The target was a polymerase nucleotidyl transferase domain-containing protein.

Target sequence: MSKKEIEKILRRNKAILKKYKVSKVGIFGSFATGKTKKKSDVDLLVEFEDVIDLFDFVHLTDEIQKVLKVKVDLSTPDAIKPYIKPMILREVEWIEGL

Starting nanobody (VHH), numbered sequentially along the chain: DVQLVESGGGLVQAGGSLRLSCAASGFTFSESYMYWGRQAPGKGREWVSGINSNGRKAAYASSVKGRFTISRDNAKNTLYLQMNNLKPEDTALYYCVKLEYSLDPDDEDPGTYIYWGQGTQVTVSS

Here is the predicted structure of the unmutated complex.
């Protein structure tokens, strides 16, 4: 699955993002792990308009997985450890118009 | 390692107040969002409240809004929950909670994990 395909599916499903008050969505890889094997999971970084319910975070992950039909690793900037956060933020590709 | 240690629970009469504390270590507390969760006897865990890193934004479950106040002291690495007008329905084990994106070794995928403390018991008698 390509980044363009992921972007297209998320644009079709904006209602999910609006339901959970997501303000930004970006795609990033597992660059900090040093893994040599290709991952099948989709790594998404989300920002919210407000402080979110933790169970809504899990439900959002599940809803995105249903529309992408692949495993999704969802994260937020505040959950990322400070020492790797600059590297992740530098690599993330934010999806415009969402 | 992330450590979250809750305290301040106890037995209180309906209408009373308690203040819970959570001592945090093993991460940069001042850059992390923090949360309170709870689990009543025989029920699943539920979200109670959350607060952003600088403490200026907070959110509450509808069942506690107006009665509970989340706060933090970043100088002391401590999270608080002020609970007022307590009801028997608030009886639960209360947990300090954080999200963390983890980069795992070869045997585990990277992902976002939810860390829960050991909990502090709050019992509200009618």
């Amino acid at each position: 699955m390509s980044k363009k395909e992921i972007e297209k599916i998320l644009r079709r499903n904006k209602a999910i993002l609006k339901k959970y008050k997501v303000s930004k969505v970006g795609i990033f890889g597992s660059f900090a792990t040093g893994k040599t094997k290709k991952k099948s999971d989709v790594d998404l970084l989300v920002e919210f308009e407000d402080v979110i319910d933790l169970f809504d975070f899990v439900h959002l992950t599940d809803e995105i997985q249903k529309v992408l039909k692949v495993k999704v690793d969802l994260s937020t900037p505040d959950a990322i450890k400070p020492y790797i956060k600059p590297m992740i933020l530098r690599e993330v590709e934010w999806i415009e118009g969402l | 390692d992330v450590q979250l240690v809750e305290s301040g629970g106890g037995l209180v009469q309906a209408g009373g107040s308690l203040r819970l504390s959570c001592a945090a270590s093993g991460f940069t507390f001042s850059e992390s969002y923090m949360y309170w969760g709870r689990q009543a006897p025989g029920k699943g865990r539920e979200w109670v409240s959350g607060i952003n890193s600088n403490g200026r934004k907070a959110a509450y479950a509808s069942s506690v809004k107006g009665r509970f106040t989340i706060s933090r002291d970043n100088a002391k690495n401590t999270l608080y929950l002020q609970m007022n007008n307590l009801k028997p329905e608030d009886t639960a084990l209360y947990y300090c909670v954080k999200l963390e994106y983890s980069l795992d070794p070869d045997d585990e995928d990277p992902g976002t994990y939810i860390y829960w403390g050991q909990g502090t018991q709050v019992t509200v008698s009618s």

All structures here were computed rather than measured, so every effect on binding is a prediction.

The first design made the replacements Y35W+D109N+P110Y in the binder. In CDR1, Y35 had rested against target L54, while in CDR3, D109 had sat near the like charge of target D41 and P110 had grazed target D73. The combination was predicted to strengthen binding and became the reference, the design on which further replacements were made and judged. W35 kept the L54 contact and added a hydrogen bond to the backbone of target I52, whereas N109 and Y110 found no steady partner. Both the new bond and relief from charge repulsion may have helped, but their effects were not separated.

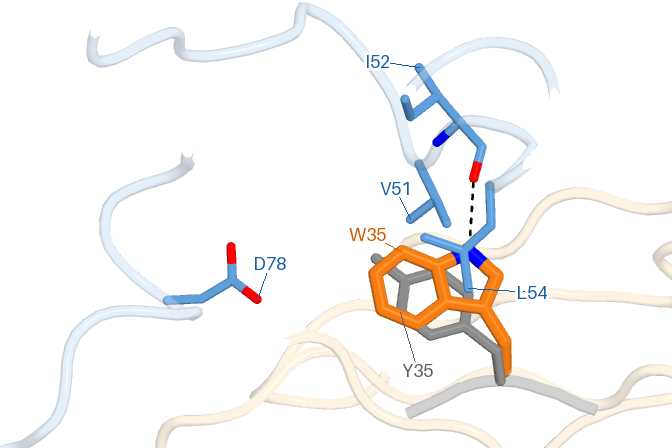
Y35W beside target V51, I52, L54 and D78, with the old side chain gray, the new one orange and target residues blue. Dashes in these pictures mark polar contacts in a single prediction; some don't hold up in repeat predictions, and the text doesn't count them.

S32G+G50A+S102G altered a small residue in each CDR. Binder S32, G50 and S102 had only brushed target D78, V51 and K81, respectively. Predicted binding was essentially unchanged, and the reference stayed. All three new residues remained at the margin of the interface, and contacts gained elsewhere may have offset those lost.

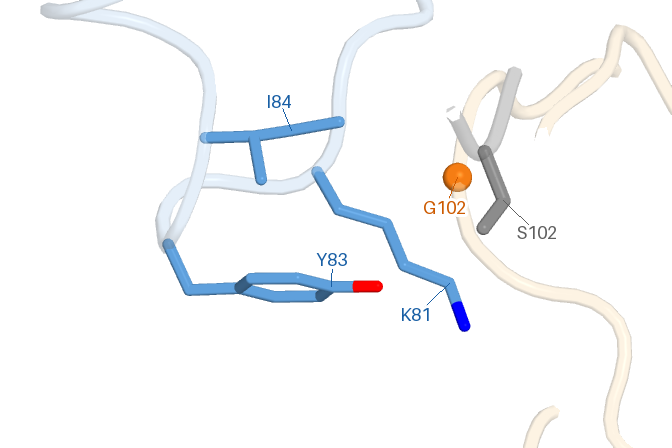
S102G near target K81, Y83 and I84.

E100I replaced an acidic CDR3 residue that had lain against target K81. This design was expected to be a much stronger binder and became the reference. I100 still leaned on K81, and its neighbors gained contacts: binder Y101 with target I84, binder D104 with target Y83 and binder T112 with target L74. Lysine has a long hydrocarbon stem beneath its charge, and a branched nonpolar side chain probably suited that stem while helping to seat the loop.

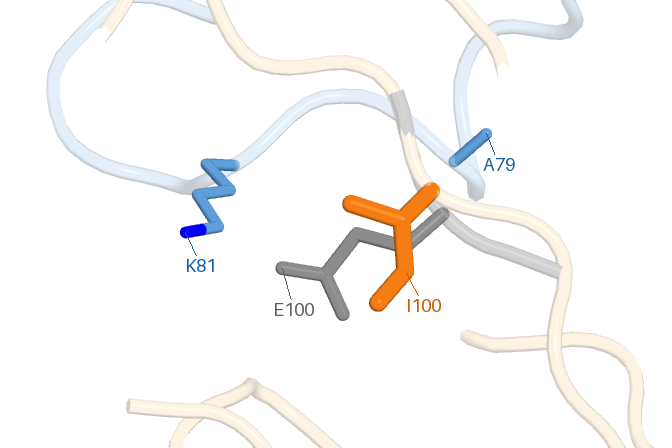
E100I with target A79 and K81.

I100E+T112V restored the glutamate beside target K81 and changed a threonine farther along CDR3. Binder T112 had touched target F57, L74 and S75 and formed hydrogen bonds with D73, S75 and the L74 backbone. The pair was predicted to weaken binding greatly and was dropped. E100 formed a salt bridge with K81, but V112, which has a methyl in place of the hydroxyl, made only glancing contacts. Undoing E100I could have accounted for much of the loss, so the valine's share was unclear.

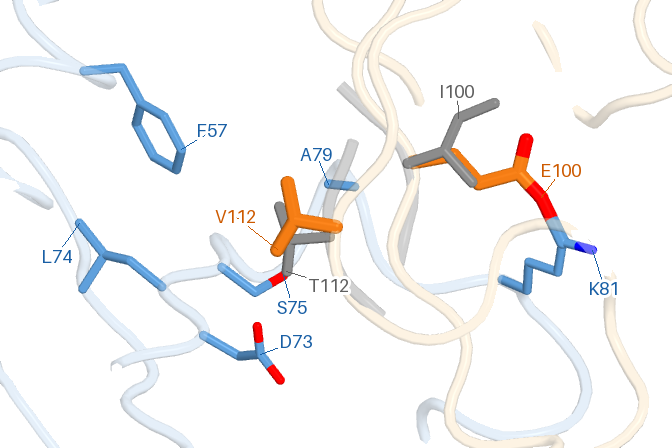
I100E+T112V among target F57, D73, L74, S75, A79 and K81.

T112P changed only that threonine, with its hydrogen bonds to the target strand from D73 to S75. A weaker binder was expected, and T112 was retained. Proline still lay against target D73 and L74 but made none of the bonds. It has neither a hydroxyl nor a backbone NH, which suggested that this strand needed polar partners as well as a close fit.

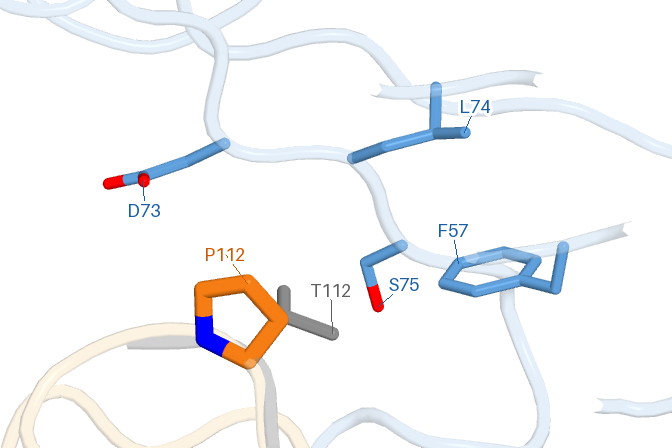
T112P beside target F57, D73, L74 and S75.

L103F enlarged a CDR3 leucine that had nestled against target T33 and I84 and bonded through its backbone to target Y83. The replacement was predicted to weaken binding and was not kept. F103 merely skimmed Y83 and I84, and the backbone of binder D104 also lost its hydrogen bond to Y83. The rigid ring probably could not settle where leucine had, displacing this stretch of loop.

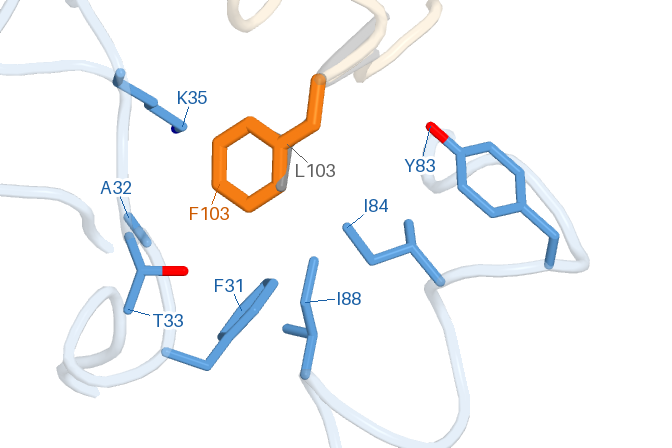
L103F with target T33, Y83, I84, I88 and nearby residues.

T28A+I51Q involved two peripheral binder residues: T28 in CDR1 had lightly touched target P82, and I51 in CDR2 had done the same with target V51. The design was expected to bind about as well as the reference, which stood. A28 had no lasting contact and Q51 stayed marginal, so neither side chain appeared to carry much of the interface.

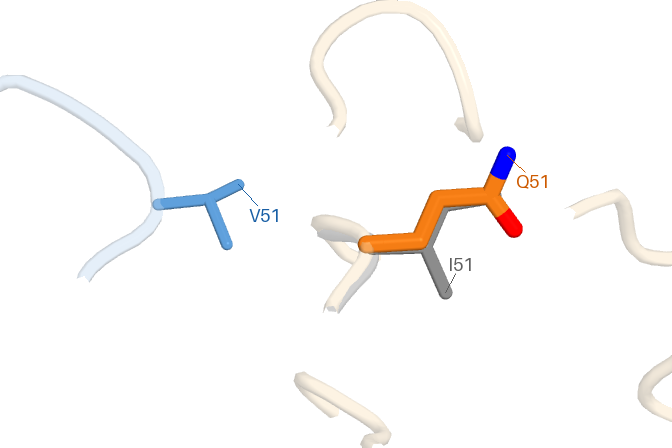
Binder replacement I51Q near target V51.

G111L added a side chain just before binder T112, where glycine had made faint contact with target D73. Binding was predicted to weaken, so the glycine stayed. Leucine gained no firmer hold on D73, while backbone hydrogen bonds from binder Y101 to target K81 and from binder D104 to target Y83 disappeared. Glycine may have allowed a CDR3 conformation that a bulky residue disturbed.

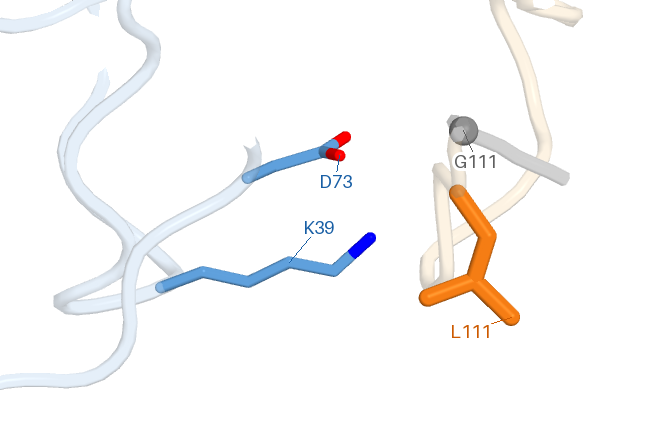
G111L beside target K39 and D73.

Y33F removed the hydroxyl from a CDR1 tyrosine that had lain against target V51 and D78, with a backbone hydrogen bond to the latter. This made no appreciable difference to predicted binding, and the reference was retained. F33 preserved all of those contacts, suggesting that the ring and backbone did the work here.

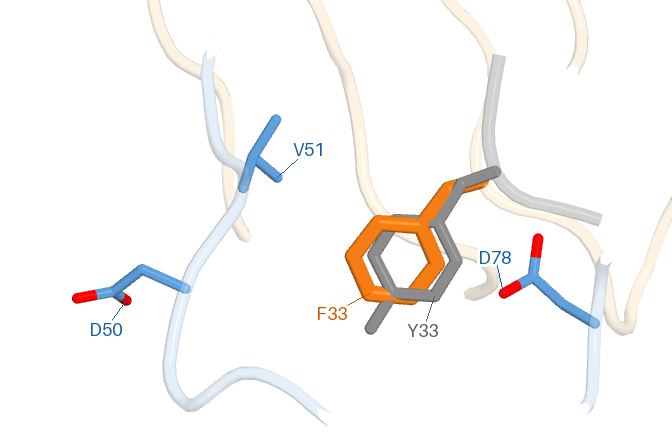
Y33F with target D50, V51 and D78.

Y110N+T112V changed two CDR3 residues, of which Y110 had contacted target T36 and T112 had bonded to target D73, L74 and S75. The result was expected to be a much weaker binder and was set aside. N110 had no stable contact, and V112 sat against D73 and L74 without hydrogen bonds. Losing those bonds was a likely cost, as with proline, although removing the tyrosine could have added to it.

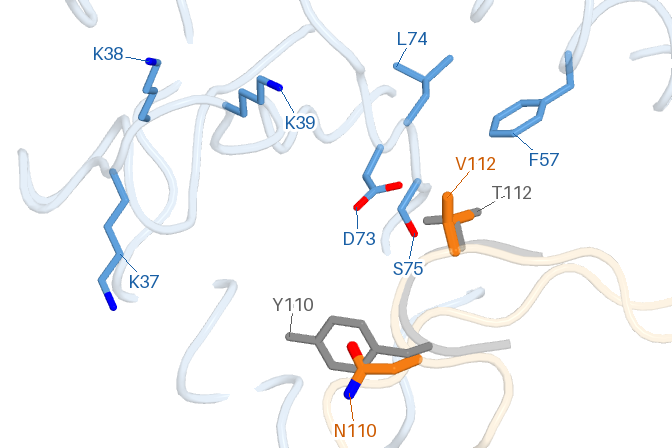
Y110N+T112V among target K37, K38, K39, F57, D73, L74 and S75.

V97I+G111F added bulk at two CDR3 sites, where V97 had met target L54 and G111 had grazed target D73. The pair was predicted to weaken binding sharply and was discarded. I97 kept the L54 contact and the F111 backbone bonded to D73, but target K81 lost both its contact with binder I100 and its backbone bond with binder Y101. The resemblance to G111L pointed to a disturbed loop, without excluding a cost from I97.

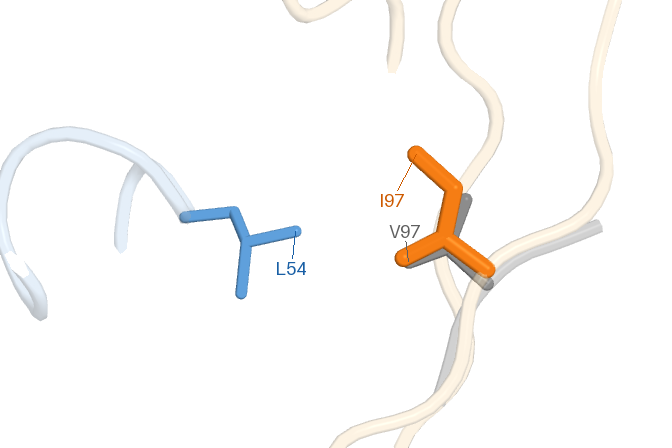
V97I next to target L54.

In W35Y+I100G+N109L, binder W35 had engaged target I52 and L54, I100 had leaned on target K81, and N109 had lacked a steady partner. A far weaker binder was expected, and the reference held. Y35 lost the bond to the I52 backbone, G100 only brushed target A79, and L109 stayed unengaged. Binder Y101 also lost its hold on target K81 and I84. Stripping away the isoleucine probably loosened CDR3, though the other replacements may have shared the cost.

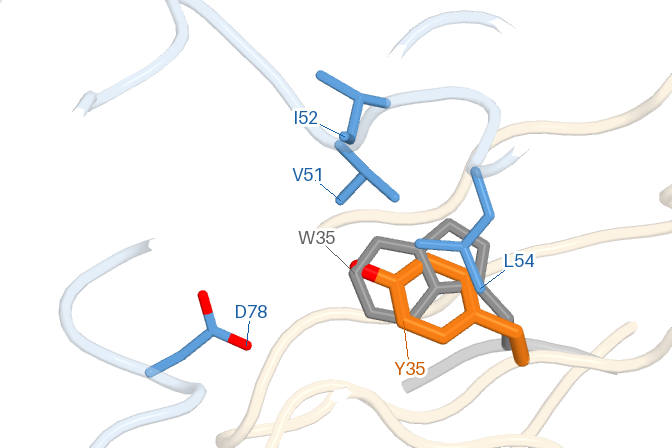
W35Y with target V51, I52, L54 and D78.

Y101R put a positive charge in CDR3 where tyrosine had fitted among target F28, S75, A79, I80, I84 and I88, pairing its backbone with those of A79 and K81. It was predicted to weaken binding and was not adopted. Arginine formed salt bridges with target D43 and D73 but gave up F28, I84, I88 and the K81 backbone bond. The charge pairs apparently could not make up for taking an aromatic ring out of a largely hydrophobic pocket.

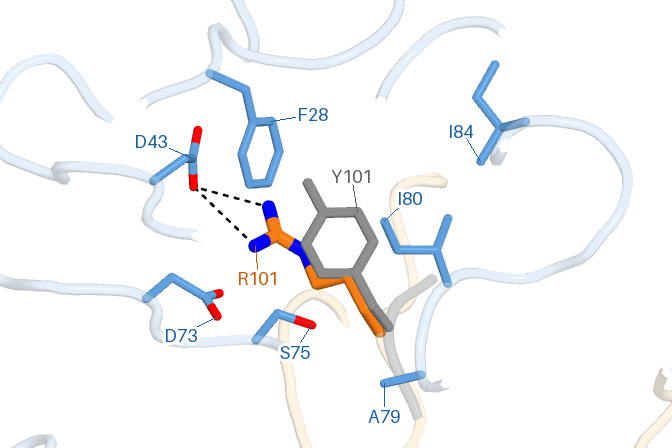
Y101R among target F28, D43, D73, S75, A79, I80 and I84.

R56N+S102D made the binder more negative. R56 in CDR2 had no consistent target contact, and S102 in CDR3 had rested on target K81. Together the replacements were predicted to strengthen binding, and this design became the reference. D102 kept the K81 contact, adding a salt bridge to it and a hydrogen bond to target Y83, while N56 remained unengaged. The aspartate was the likelier contributor, meeting the lysine's charge while binder I100 lay alongside, but it was not tested alone.

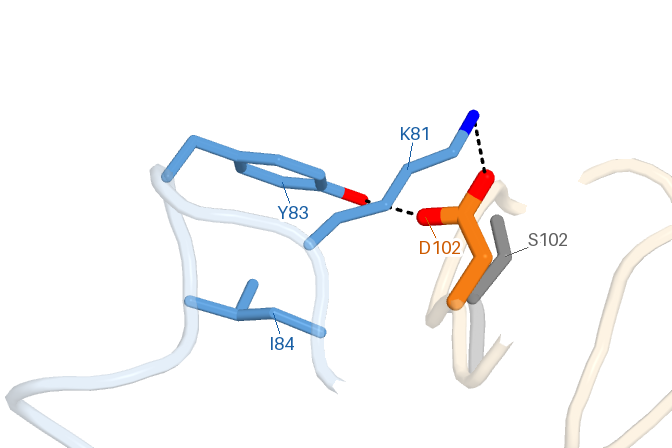
S102D beside target K81, Y83 and I84.

Y101T+T112G shrank two CDR3 residues. Binder Y101 had occupied the pocket lined by target F28, I80, I84 and I88, and T112 had bonded to the target strand from D73 to S75. Binding was predicted to weaken greatly, and neither replacement was kept. T101 preserved the backbone bonds to target A79 and K81 and gained a hydrogen bond to S75, but no longer reached the pocket's hydrophobic lining. G112 had no lasting contact. Emptying the pocket and releasing the strand probably both contributed.

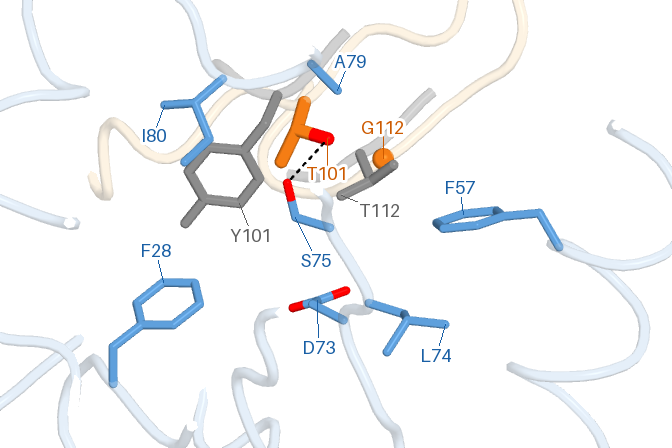
Y101T+T112G among target F28, F57, D73, L74, S75, A79 and I80.

I51E+L99I+T112S combined a CDR2 replacement with two conservative ones in CDR3. Binder I51 had skimmed target V51, L99 had touched target F57 and A79, and T112 had bonded to target D73, L74 and S75. The design was expected to be a weaker binder and was dropped. E51 stayed peripheral, and I99 kept its contacts and added target L54. S112 retained its backbone bond to D73 and a bond to the L74 backbone, but lost the other bonds and the close packing. Threonine's methyl may have helped position its hydroxyl, although the serine's effect was not isolated.

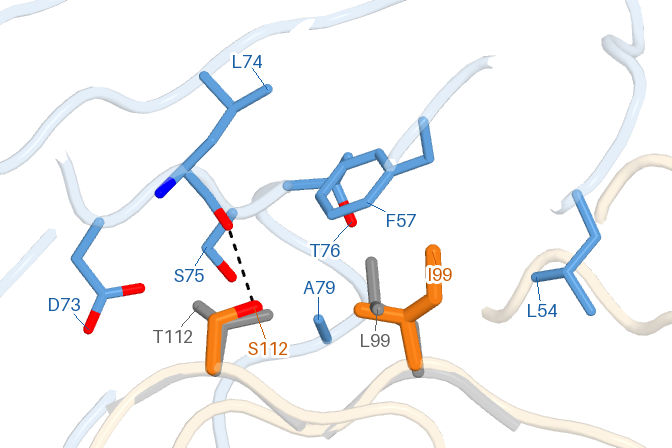
L99I+T112S with target L54, F57, D73, L74, S75, T76 and A79.

E31D+W35M+D107W changed two residues in CDR1 and one in CDR3. Binder E31 had formed a salt bridge with target K85, W35 had engaged target I52 and L54, and D107 had grazed target K37. The combination was predicted to weaken binding, leaving the reference in place. The shorter D31 lost the salt bridge, M35 kept L54 but not the bond to the I52 backbone, and W107 remained marginal. Either missing polar contact could have explained the decline.

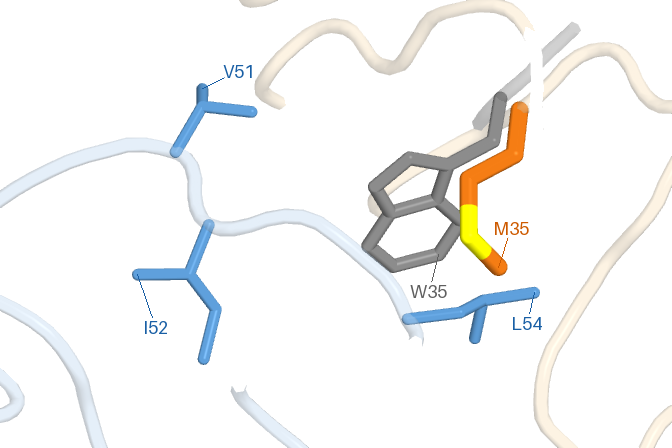
W35M beside target V51, I52 and L54.

K98E+T112V reversed the charge of a CDR3 lysine that had bonded to the backbone of target D78, and replaced the threonine that had engaged target D73, L74 and S75. This design was expected to be a much weaker binder and was discarded. It could not be placed reliably on the target, so its contacts offered no explanation. Repulsion from D78 and loss of the threonine hydroxyl were plausible causes.

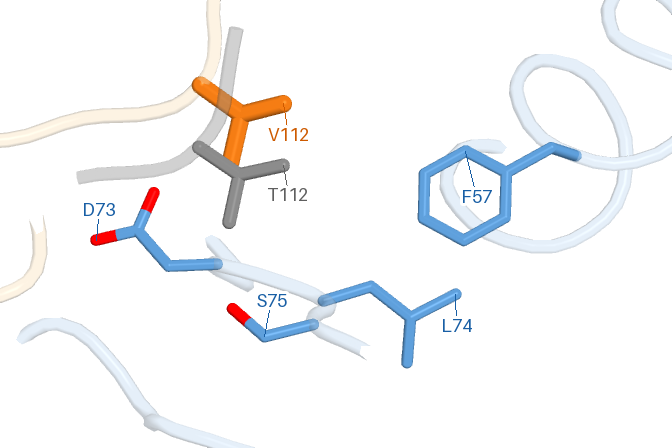
T112V with target F57, D73, L74 and S75.

The best design overall was the reference established by R56N+S102D. It carried Y35W+R56N+E100I+S102D+D109N+P110Y, had a confidently modeled interface, and was expected to be a much stronger binder than the starting nanobody.

Final sequence: DVQLVESGGGLVQAGGSLRLSCAASGFTFSESYMWWGRQAPGKGREWVSGINSNGNKAAYASSVKGRFTISRDNAKNTLYLQMNNLKPEDTALYYCVKLIYDLDPDDENYGTYIYWGQGTQVTVSS

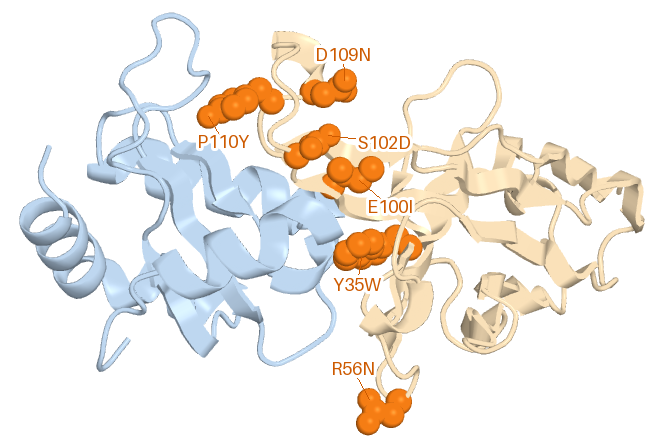
The whole final complex, with the target pale blue, the binder pale orange and side chains that differ from the start as orange spheres.

The predictions favored a binder that held this target mainly through CDR3. They preferred tyrosine at binder position 101 for the pocket formed by target F28, I80, I84 and I88, and threonine at 112 for packing and hydrogen bonding along the target strand from D73 to S75. Target K81 was best served by a nonpolar isoleucine at binder position 100, the clearest single gain, and probably by an aspartate at 102 to meet its charge. Leucine was favored at 103, against target I84, and glycine at 111. In CDR1, the favored pattern was tryptophan at 35, reaching target L54 and the I52 backbone, with either tyrosine or phenylalanine at 33 and perhaps glutamate at 31 for target K85, though positions 31 and 35 were only changed in combinations.

The predictions argued against added bulk at binder positions 103 and 111, glutamate or glycine at 100, arginine or a small residue at 101, and every replacement tried at 112. They favored a new salt bridge when it came on top of the hydrophobic contacts, but not when it came at their expense.